# Shaping an antibody Fv against a sigma-70 region 2 domain

The target is an RNA polymerase sigma-70 region 2 domain-containing protein from Chloroflexota, possibly a single domain of it. Its site is a mostly helical surface where aromatic and aliphatic side chains lie among acidic ones.

Target sequence: MDEMVQSDTLLLQQLRARHPLALEALYDRYAQTTYNLIWRMVDDPDLASELLVETFWQAWNDAPWLSEHGPSCGSWIYQLARQKSLQMIQEKSFFTEQVN

Starting Fv: VH: DVQLQESGPSLVKPSQTLSLTCSVTGDSERGDFRSWIRKFPGNRLEYMGFVFNKRFPYYNPSLKSRISITRDTSKNQYYLDLNSVTTEDTATYYCANDNLDYWGQGTLVTVSA VL: DIVLTQSPATLSVTPGNSVSLSCRASQSVNHHLHWYQQKSHESPRLLIKYASQSISGIPSRFSGSGSGTDFTLSINSVETEDFGMYFCQQSRYRLYTFGGGTKLEIK

Predicted starting complex, target first:
Amino acid sequence: MDEMVQSDTLLLQQLRARHPLALEALYDRYAQTTYNLIWRMVDDPDLASELLVETFWQAWNDAPWLSEHGPSCGSWIYQLARQKSLQMIQEKSFFTEQVN
Amino acid sequence: DVQLQESGPSLVKPSQTLSLTCSVTGDSERGDFRSWIRKFPGNRLEYMGFVFNKRFPYYNPSLKSRISITRDTSKNQYYLDLNSVTTEDTATYYCANDNLDYWGQGTLVTVSA
Amino acid sequence: DIVLTQSPATLSVTPGNSVSLSCRASQSVNHHLHWYQQKSHESPRLLIKYASQSISGIPSRFSGSGSGTDFTLSINSVETEDFGMYFCQQSRYRLYTFGGGTKLEIK
């Protein structure tokens, strides 16, 4: 059976169940928008690419614990991306201060 | 059920590139993640990295200048290339699937002049 | 990097007795801690996932507990086929790391 995902609700169900290609479908749907959000926060294309991969890996890693009553798929990915970006910004600022 | 099998040379000379293939068979041949792990003499395990879909690898930072993990989904194969090897790269190399549930049998690679 | 410290390094036990193996993480890994067995000349075999979840085909004498930074693998009534190496591994962060292992050997 072809595992096409038509809605965010079905996509999240597939992710929670660890269906093959579910993460690829999530990536195809949200990657460009997520990258743009990250880049605007970190202003570094290489760092933004790294954080994009981290965001989708984290979504995959957290999906089995995701509540059925939680945020929409897009909102959830955006929240993870923002969280990862903020953490990186804080870490870079803290590290730079330590070097000086 | 998923089966993984490593293949490649068992002996590599220093400064050369170590190239290994992982062949995957079974129901989840289209799995999202494929990993490489190695075990050094003395039983230390090191996660080397993964490839996610066809283009998003992640590499252990200690290896990132030397490592490449790639995927050919038409053959259901994944590849490890490790450049500029030294005797410290002598290890048993394993491929594994998502969350390291299934491992290949491992292949010992010796780096020696 | 998340450092996983396993103790003891070696554990000698008479078959039939029960043992506990410890894994401590340098920072919280929540429940993303997994246990593996590796016998001589074999690949690692997953015993317990996500701290305490059982794996189909693994004897019920293996159980896991803990969360955050402190984790335990328990083996009730050790059998002779249980001797070998045991590793913990964390997947909270994408740079997966392994503990140094505990060797379970016959007393």

Every structure and binding outcome here is a computational prediction, and none comes from an experiment. Numbering is sequential along each chain and follows no antibody scheme.

At the start, VH Phe33, Phe50, Phe52 and Phe56 together cover target Leu23, Tyr27, Val53, Trp57 and Trp60, while VL reaches target Glu50, Glu54, Trp57, Asn61 and Trp65. Each mutant is made from, and compared with, the template, meaning the best design so far.

## CDR-H1 and the loops around target Leu23 and Trp57

Problem: What does VH p.Arg30His do in CDR-H1?

Solution: Predicted binding is essentially unchanged, and the template stays. The arginine has no stable partner, whereas histidine rests against target Leu21. That added contact brings no evident benefit alone.

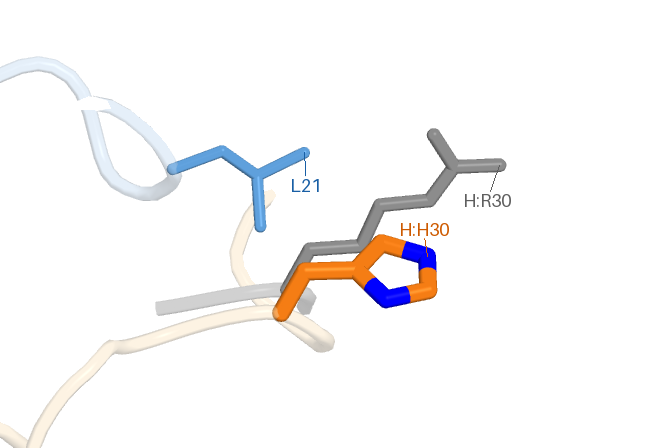
VH p.Arg30His beside target Leu21, with the old side chain gray, the new one orange and the target blue. Throughout, dashed lines are the polar contacts of just the one model drawn; the text goes by what most predictions agree on, which may be fewer bonds.

Problem: How does VH p.Asp32Lys fare with VL p.Tyr96Asp in CDR-L3?

Solution: The mutant is predicted to bind far worse and is dropped. In the template, VH Asp32 lies against target Leu23 and VL Tyr96 against target Trp57. The mutant cannot be placed reliably, so its contacts are unknown. Putting a charge where a ring meets tryptophan may be costly, but neither substitution is tested alone.

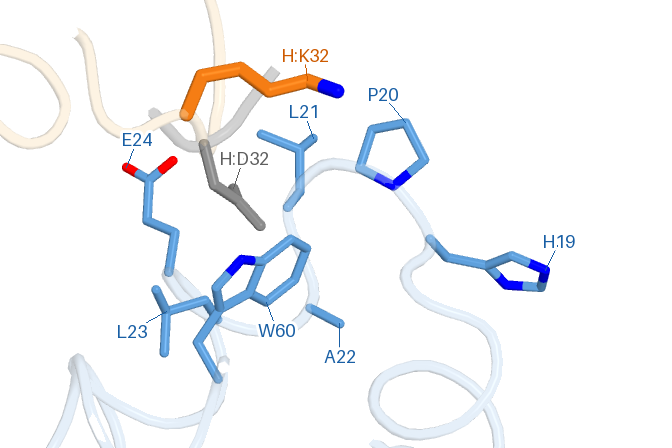
VH p.Asp32Lys with target Pro20, Leu23, Glu24 and Trp60.

Problem: What follows from VL p.His32Tyr in CDR-L1 plus VL p.Arg94Pro in CDR-L3?

Solution: The predicted effect is strongly negative, and the template stands. VL His32 only grazes target Asn61 and Trp65, but VL Arg94 forms salt bridges with target Glu50 and Glu54 and leans on Trp57. No dependable binding mode emerges for the mutant. Proline cannot keep those bridges and might distort the loop, though this pair cannot assign the blame.

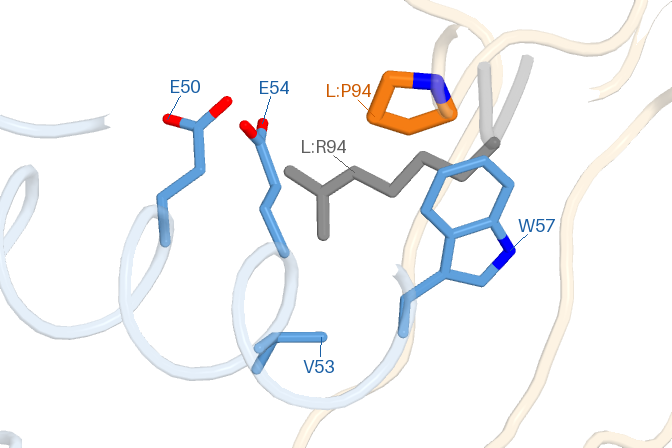
VL p.Arg94Pro with target Glu50, Val53, Glu54 and Trp57.

Problem: What happens when VH p.Asp32Phe, p.Phe52Tyr and p.Asp98Pro alter all three VH CDRs?

Solution: Predicted binding is reduced, so none is kept. Originally, VH Asp32 meets target Leu23, VH Phe52 meets target Leu23 and Tyr27, and VH Asp98 meets target Trp60. The mutant's placement is too uncertain for contacts to explain the loss.

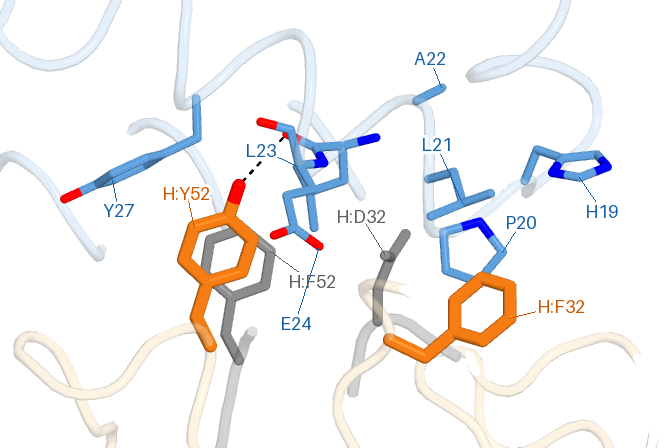
VH p.Asp32Phe and p.Phe52Tyr with target Pro20, Leu23, Glu24 and Tyr27.

## The VL side, from target Glu54 to Trp65

Problem: What is the effect of VL p.Tyr50Thr in CDR-L2 with VL p.Arg94Glu and p.Tyr96Asn?

Solution: The combination is predicted to be about neutral and is not adopted. VL position 50 loses target Trp65, and VL position 96 nearly loses target Trp57. VL Glu94 still lies against target Glu54 and Trp57, but now brings like charges together. New contacts from VH Phe52, Asn53 and Arg55 to target Glu24 may compensate.

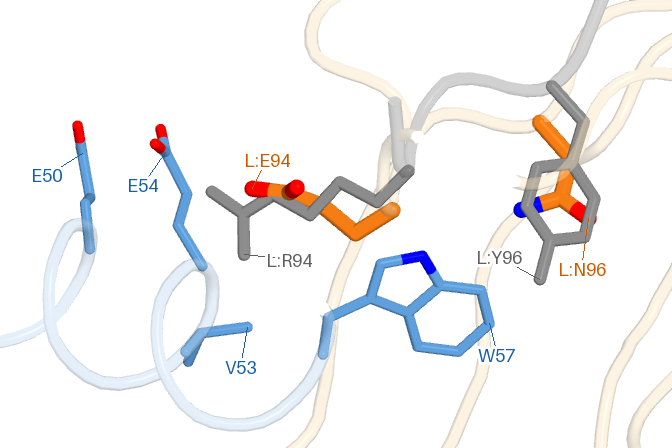
VL p.Arg94Glu and p.Tyr96Asn with target Glu50, Glu54 and Trp57.

Problem: How does VL p.Arg92Tyr in CDR-L3 perform alone?

Solution: This mutant is a poorer predicted binder and is set aside. The arginine skims target Trp57, Gln58 and Asn61. With tyrosine, the Fv shifts and this position makes a backbone hydrogen bond to target Lys84. Contacts form elsewhere too, but VH Phe52 leaves target Tyr27 and VL Ser91 loses its hydrogen bond to target Asn61, so the shift may cost more than it gains.

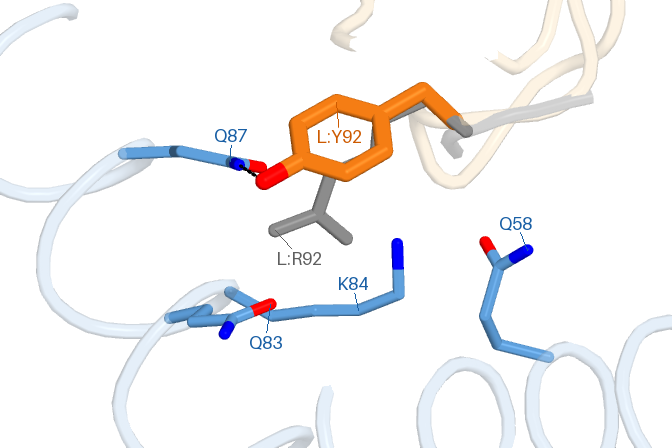
VL p.Arg92Tyr with target Gln58, Gln83, Lys84 and Gln87, the old binder overlaid on the new pose.

Problem: What comes of pairing VH p.Arg30His with VL p.His32Tyr?

Solution: Predicted binding is improved, and this mutant becomes the template. VH His30 settles against target Pro20 and Leu21, where arginine has no lasting contact. VL Tyr32 turns a glancing approach into packing against target Asn61 and hydrogen bonds to Asp62 and Trp65. Since the VH substitution is neutral alone, the tyrosine, with its longer reach and hydroxyl group, probably drives the gain, though the two may cooperate.

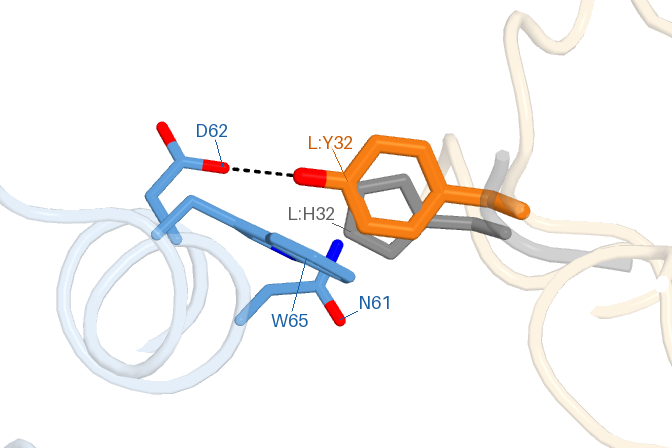
VL p.His32Tyr with target Asn61, Asp62 and Trp65.

Problem: What do VH p.Pro57Lys in CDR-H2, VL p.Arg92Tyr and VL p.Arg94Ile do together?

Solution: The mutant is a better predicted binder, and all three enter the template. VH position 57 and VL position 92 remain marginal to the interface. VL Ile94 gives up the salt bridge to target Glu54 but stays against that residue and Trp57. A branched hydrocarbon may suit the tryptophan surface, although no substitution is isolated here.

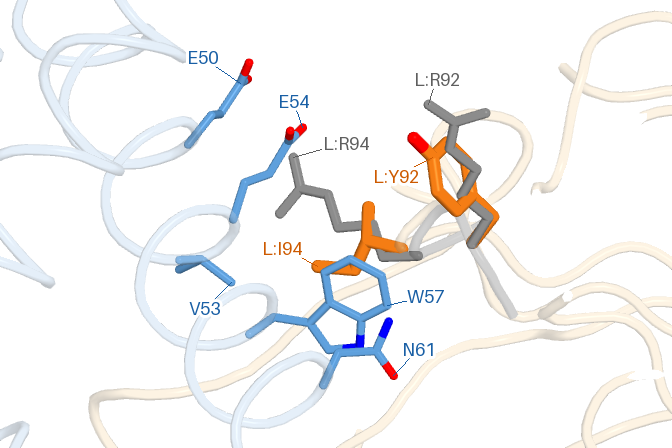
VL p.Arg94Ile and p.Arg92Tyr with target Glu54, Trp57 and Asn61.

Problem: What does VL p.Ile94Thr do on its own?

Solution: It is predicted to be strongly deleterious, so isoleucine stays. Both side chains contact target Glu54 and Trp57, and no lost partner explains the drop. Threonine may fill the space less well. Polarity alone seems an unlikely cause, since glutamate here belongs to an earlier neutral combination.

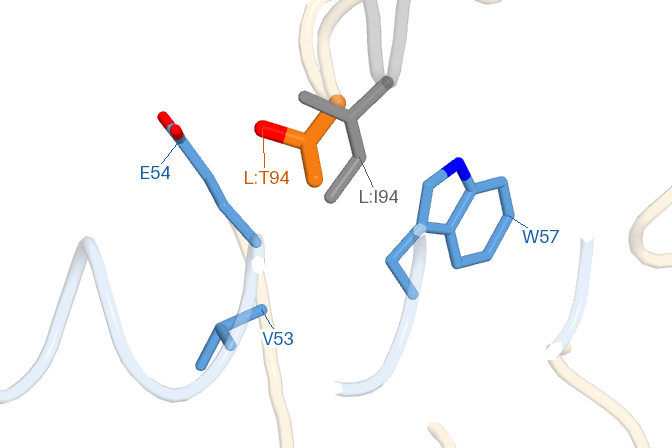
VL p.Ile94Thr with target Val53, Glu54 and Trp57.

## CDR-H2 and CDR-L1

Problem: What is the result of VH p.Lys57His?

Solution: The predicted effect is positive, and histidine joins the template. Either residue merely brushes target Val53, but nearby VH Arg55 now lies against target Glu24 and forms a salt bridge with it. The benefit may be indirect, arising from how the loop presents that arginine.

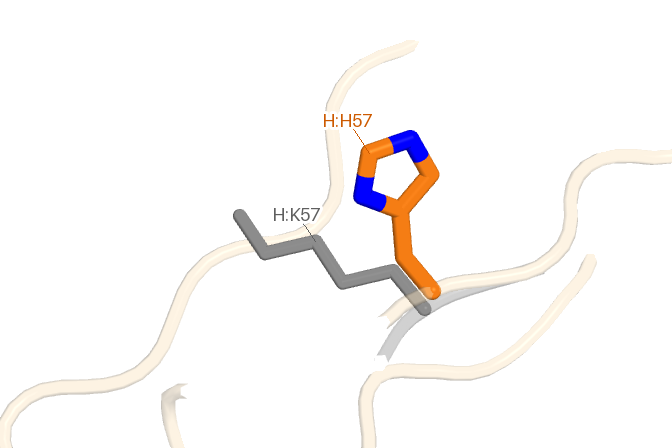
VH p.Lys57His, with no target residue near enough to be drawn.

Problem: How does the template respond to VH p.Glu29Lys with VL p.His31Tyr and p.Tyr32Glu?

Solution: Predicted binding is greatly reduced, and the mutant is discarded. VH position 29 has no stable partner either way. VL position 31 loses target Trp65, while VL Glu32 trades the tyrosine's hydrogen bonds for a negative charge near target Asp62. Repulsion plausibly contributes, as may the loss of the VH Arg55 salt bridge to target Glu24.

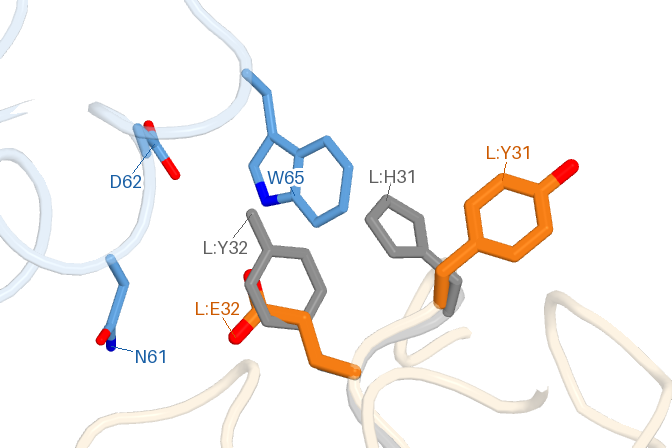
VL p.Tyr32Glu and p.His31Tyr with target Asn61, Asp62 and Trp65.

Problem: What if VH p.Phe56Val, VL p.His31Ile and VL p.Tyr96Ile replace rings with branched side chains?

Solution: The mutant is predicted to bind worse and is not kept. VH Val56 retains target Tyr27 and Val53 but no longer reaches target Phe56. VL Ile31 scarcely meets target Trp65, and VL Ile96 loses both packing and a hydrogen bond with target Trp57. The rings may offer useful reach, though VH Asn53 and Arg55 also release target Glu24.

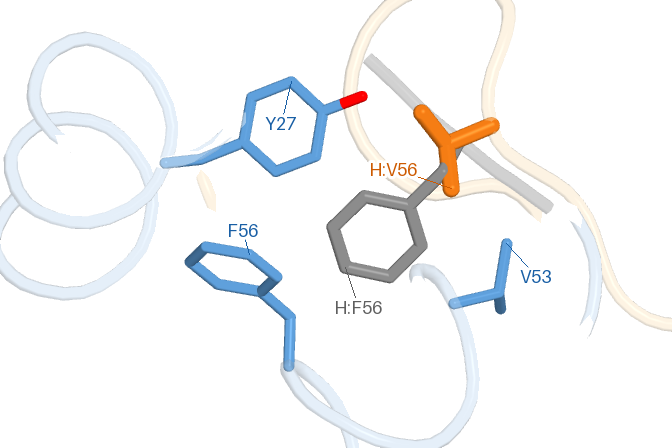
VH p.Phe56Val with target Tyr27, Val53 and Phe56.

## The edge around target Arg18, Pro20 and Trp65

Problem: How does VH p.Gly31Tyr in CDR-H1 fare with VL p.Tyr32Asp?

Solution: The pair is predicted to be deleterious, leaving the template in place. VH Tyr31 rests on target Pro20, which glycine only skims. However, VL Asp32 keeps none of the tyrosine's contacts, and VH Asn53 and Arg55 lose target Glu24. A short acid seems poorly suited to the region around target Asp62, although its effect is not isolated.

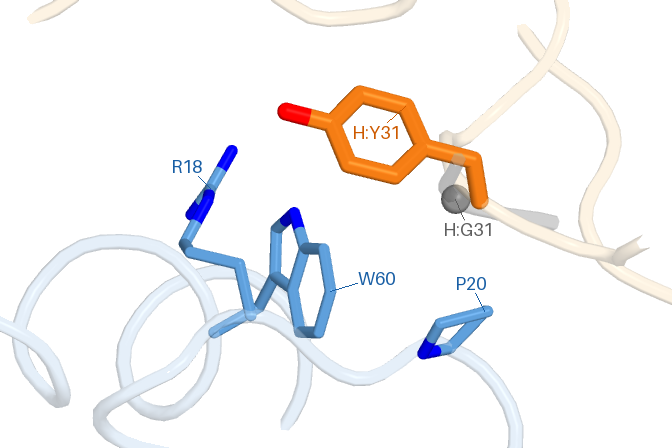
VH p.Gly31Tyr with target Arg18, Pro20 and Trp60.

Problem: What follows from VH p.Gly31Asn with VL p.Tyr50Phe and p.Ile94Val?

Solution: This is a much poorer predicted binder, and it is dropped. VH Asn31 gains a hydrogen bond to target Glu24, VL Phe50 keeps target Trp65, and VL Val94 keeps target Glu54 and Trp57. These contacts do not explain the loss. Valine is about the size of threonine, which hints that shortening VL Ile94 matters.

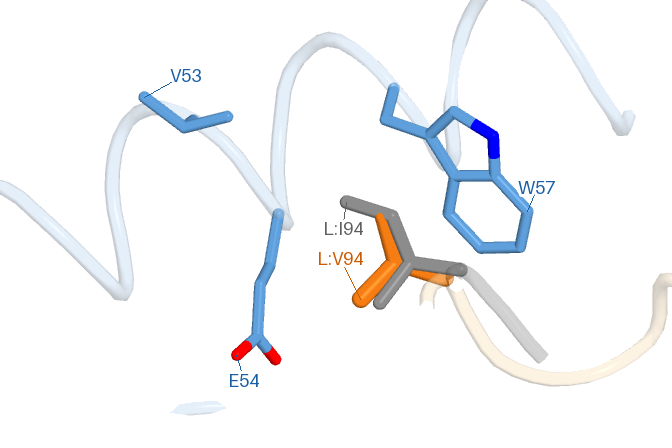
VL p.Ile94Val with target Val53, Glu54 and Trp57.

Problem: What is the effect of VH p.Phe56Gly with VL p.Tyr50Arg and p.Tyr92Ile?

Solution: Predicted binding is reduced, so the template holds. VH Gly56 gives up target Tyr27 and Phe56, which VH Phe52 picks up, while VH Phe52 and Arg55 both lose target Glu24. VL Arg50 keeps target Trp65 and adds Pro64, but brings its positive charge near target Arg18. VL position 92 stays peripheral. The missing VH ring and the repulsion may both contribute.

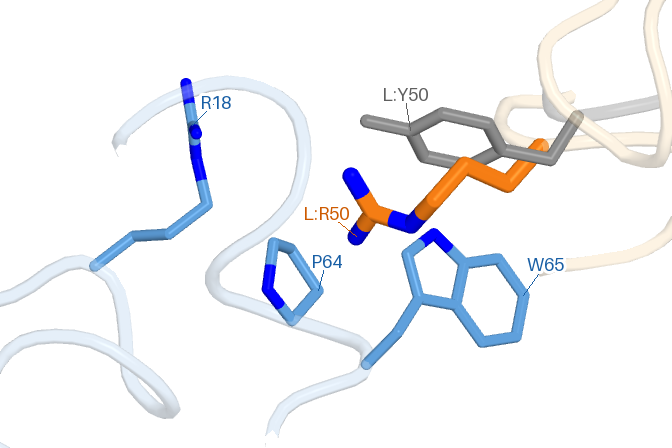
VL p.Tyr50Arg with target Arg18, Pro64 and Trp65.

Problem: What happens with VH p.Gly31Arg, VH p.Asp98Tyr in CDR-H3 and VL p.Ile94Thr?

Solution: The predicted effect is strongly negative, and none is carried forward. Both VH positions go from faint to firm contact: VH Arg31 forms a salt bridge with target Glu24, and VH Tyr98 hydrogen-bonds to target Arg18 and lies against Trp57 and Trp60. VL Thr94 keeps its neighbours and adds a backbone hydrogen bond to target Trp57, while VL Tyr96 loses its own bond there. The threonine, strongly deleterious alone in the predictions, is a plausible cause despite the added contacts.

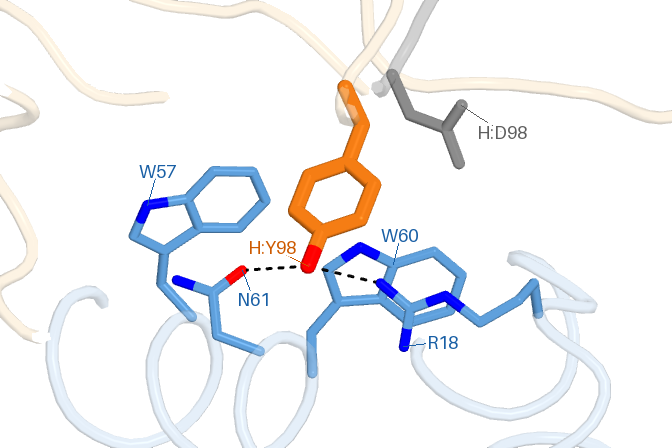
VH p.Asp98Tyr with target Arg18, Trp57, Trp60 and Asn61.

## The whole interface

The best design carries VH p.Arg30His and p.Pro57His with VL p.His32Tyr, p.Arg92Tyr and p.Arg94Ile. It is predicted to bind far better than the starting Fv, and its interface is modelled with confidence.

Final Fv: VH: DVQLQESGPSLVKPSQTLSLTCSVTGDSEHGDFRSWIRKFPGNRLEYMGFVFNKRFHYYNPSLKSRISITRDTSKNQYYLDLNSVTTEDTATYYCANDNLDYWGQGTLVTVSA VL: DIVLTQSPATLSVTPGNSVSLSCRASQSVNHYLHWYQQKSHESPRLLIKYASQSISGIPSRFSGSGSGTDFTLSINSVETEDFGMYFCQQSYYILYTFGGGTKLEIK

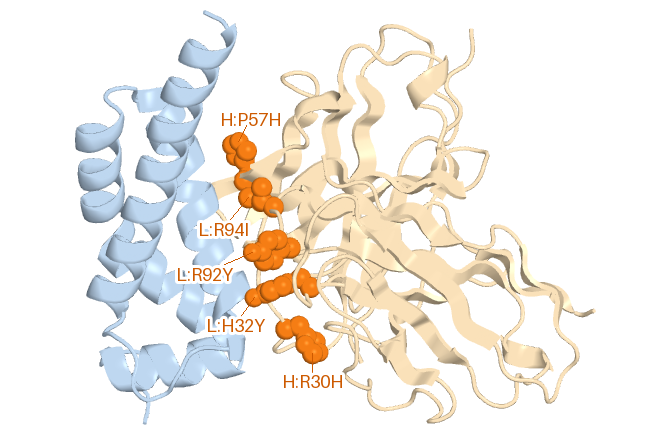
The final complex, with the target pale blue, the binder pale orange and side chains that differ from the start as orange spheres.

The predictions favor aromatic cover for the target's hydrophobic helical face, supplied by VH Phe33, Phe50, Phe52 and Phe56. Polar partners border it: VH Asn53 and Arg55 engage target Glu24, VH Arg55 also pairs with target Asp28, and VH Asn99 bonds to target Arg18. Histidine is preferred to lysine at VH position 57, perhaps because it supports that arginine.

On VL, they favor a hydrogen-bonding tyrosine at position 32, facing target Asn61, Asp62 and Trp65, and isoleucine at position 94, against target Glu54 and Trp57. VL His31, Tyr50 and Tyr96 add rings beside the target's tryptophans, although both tyrosines are replaced in one neutral combination.

The clearest things to avoid are threonine at VL position 94 and VL p.Arg92Tyr made alone in the starting Fv. Combined substitutions also argue, less directly, against valine or proline at VL position 94, acids at VL position 32, a positive charge near target Arg18 and small residues at VH position 56.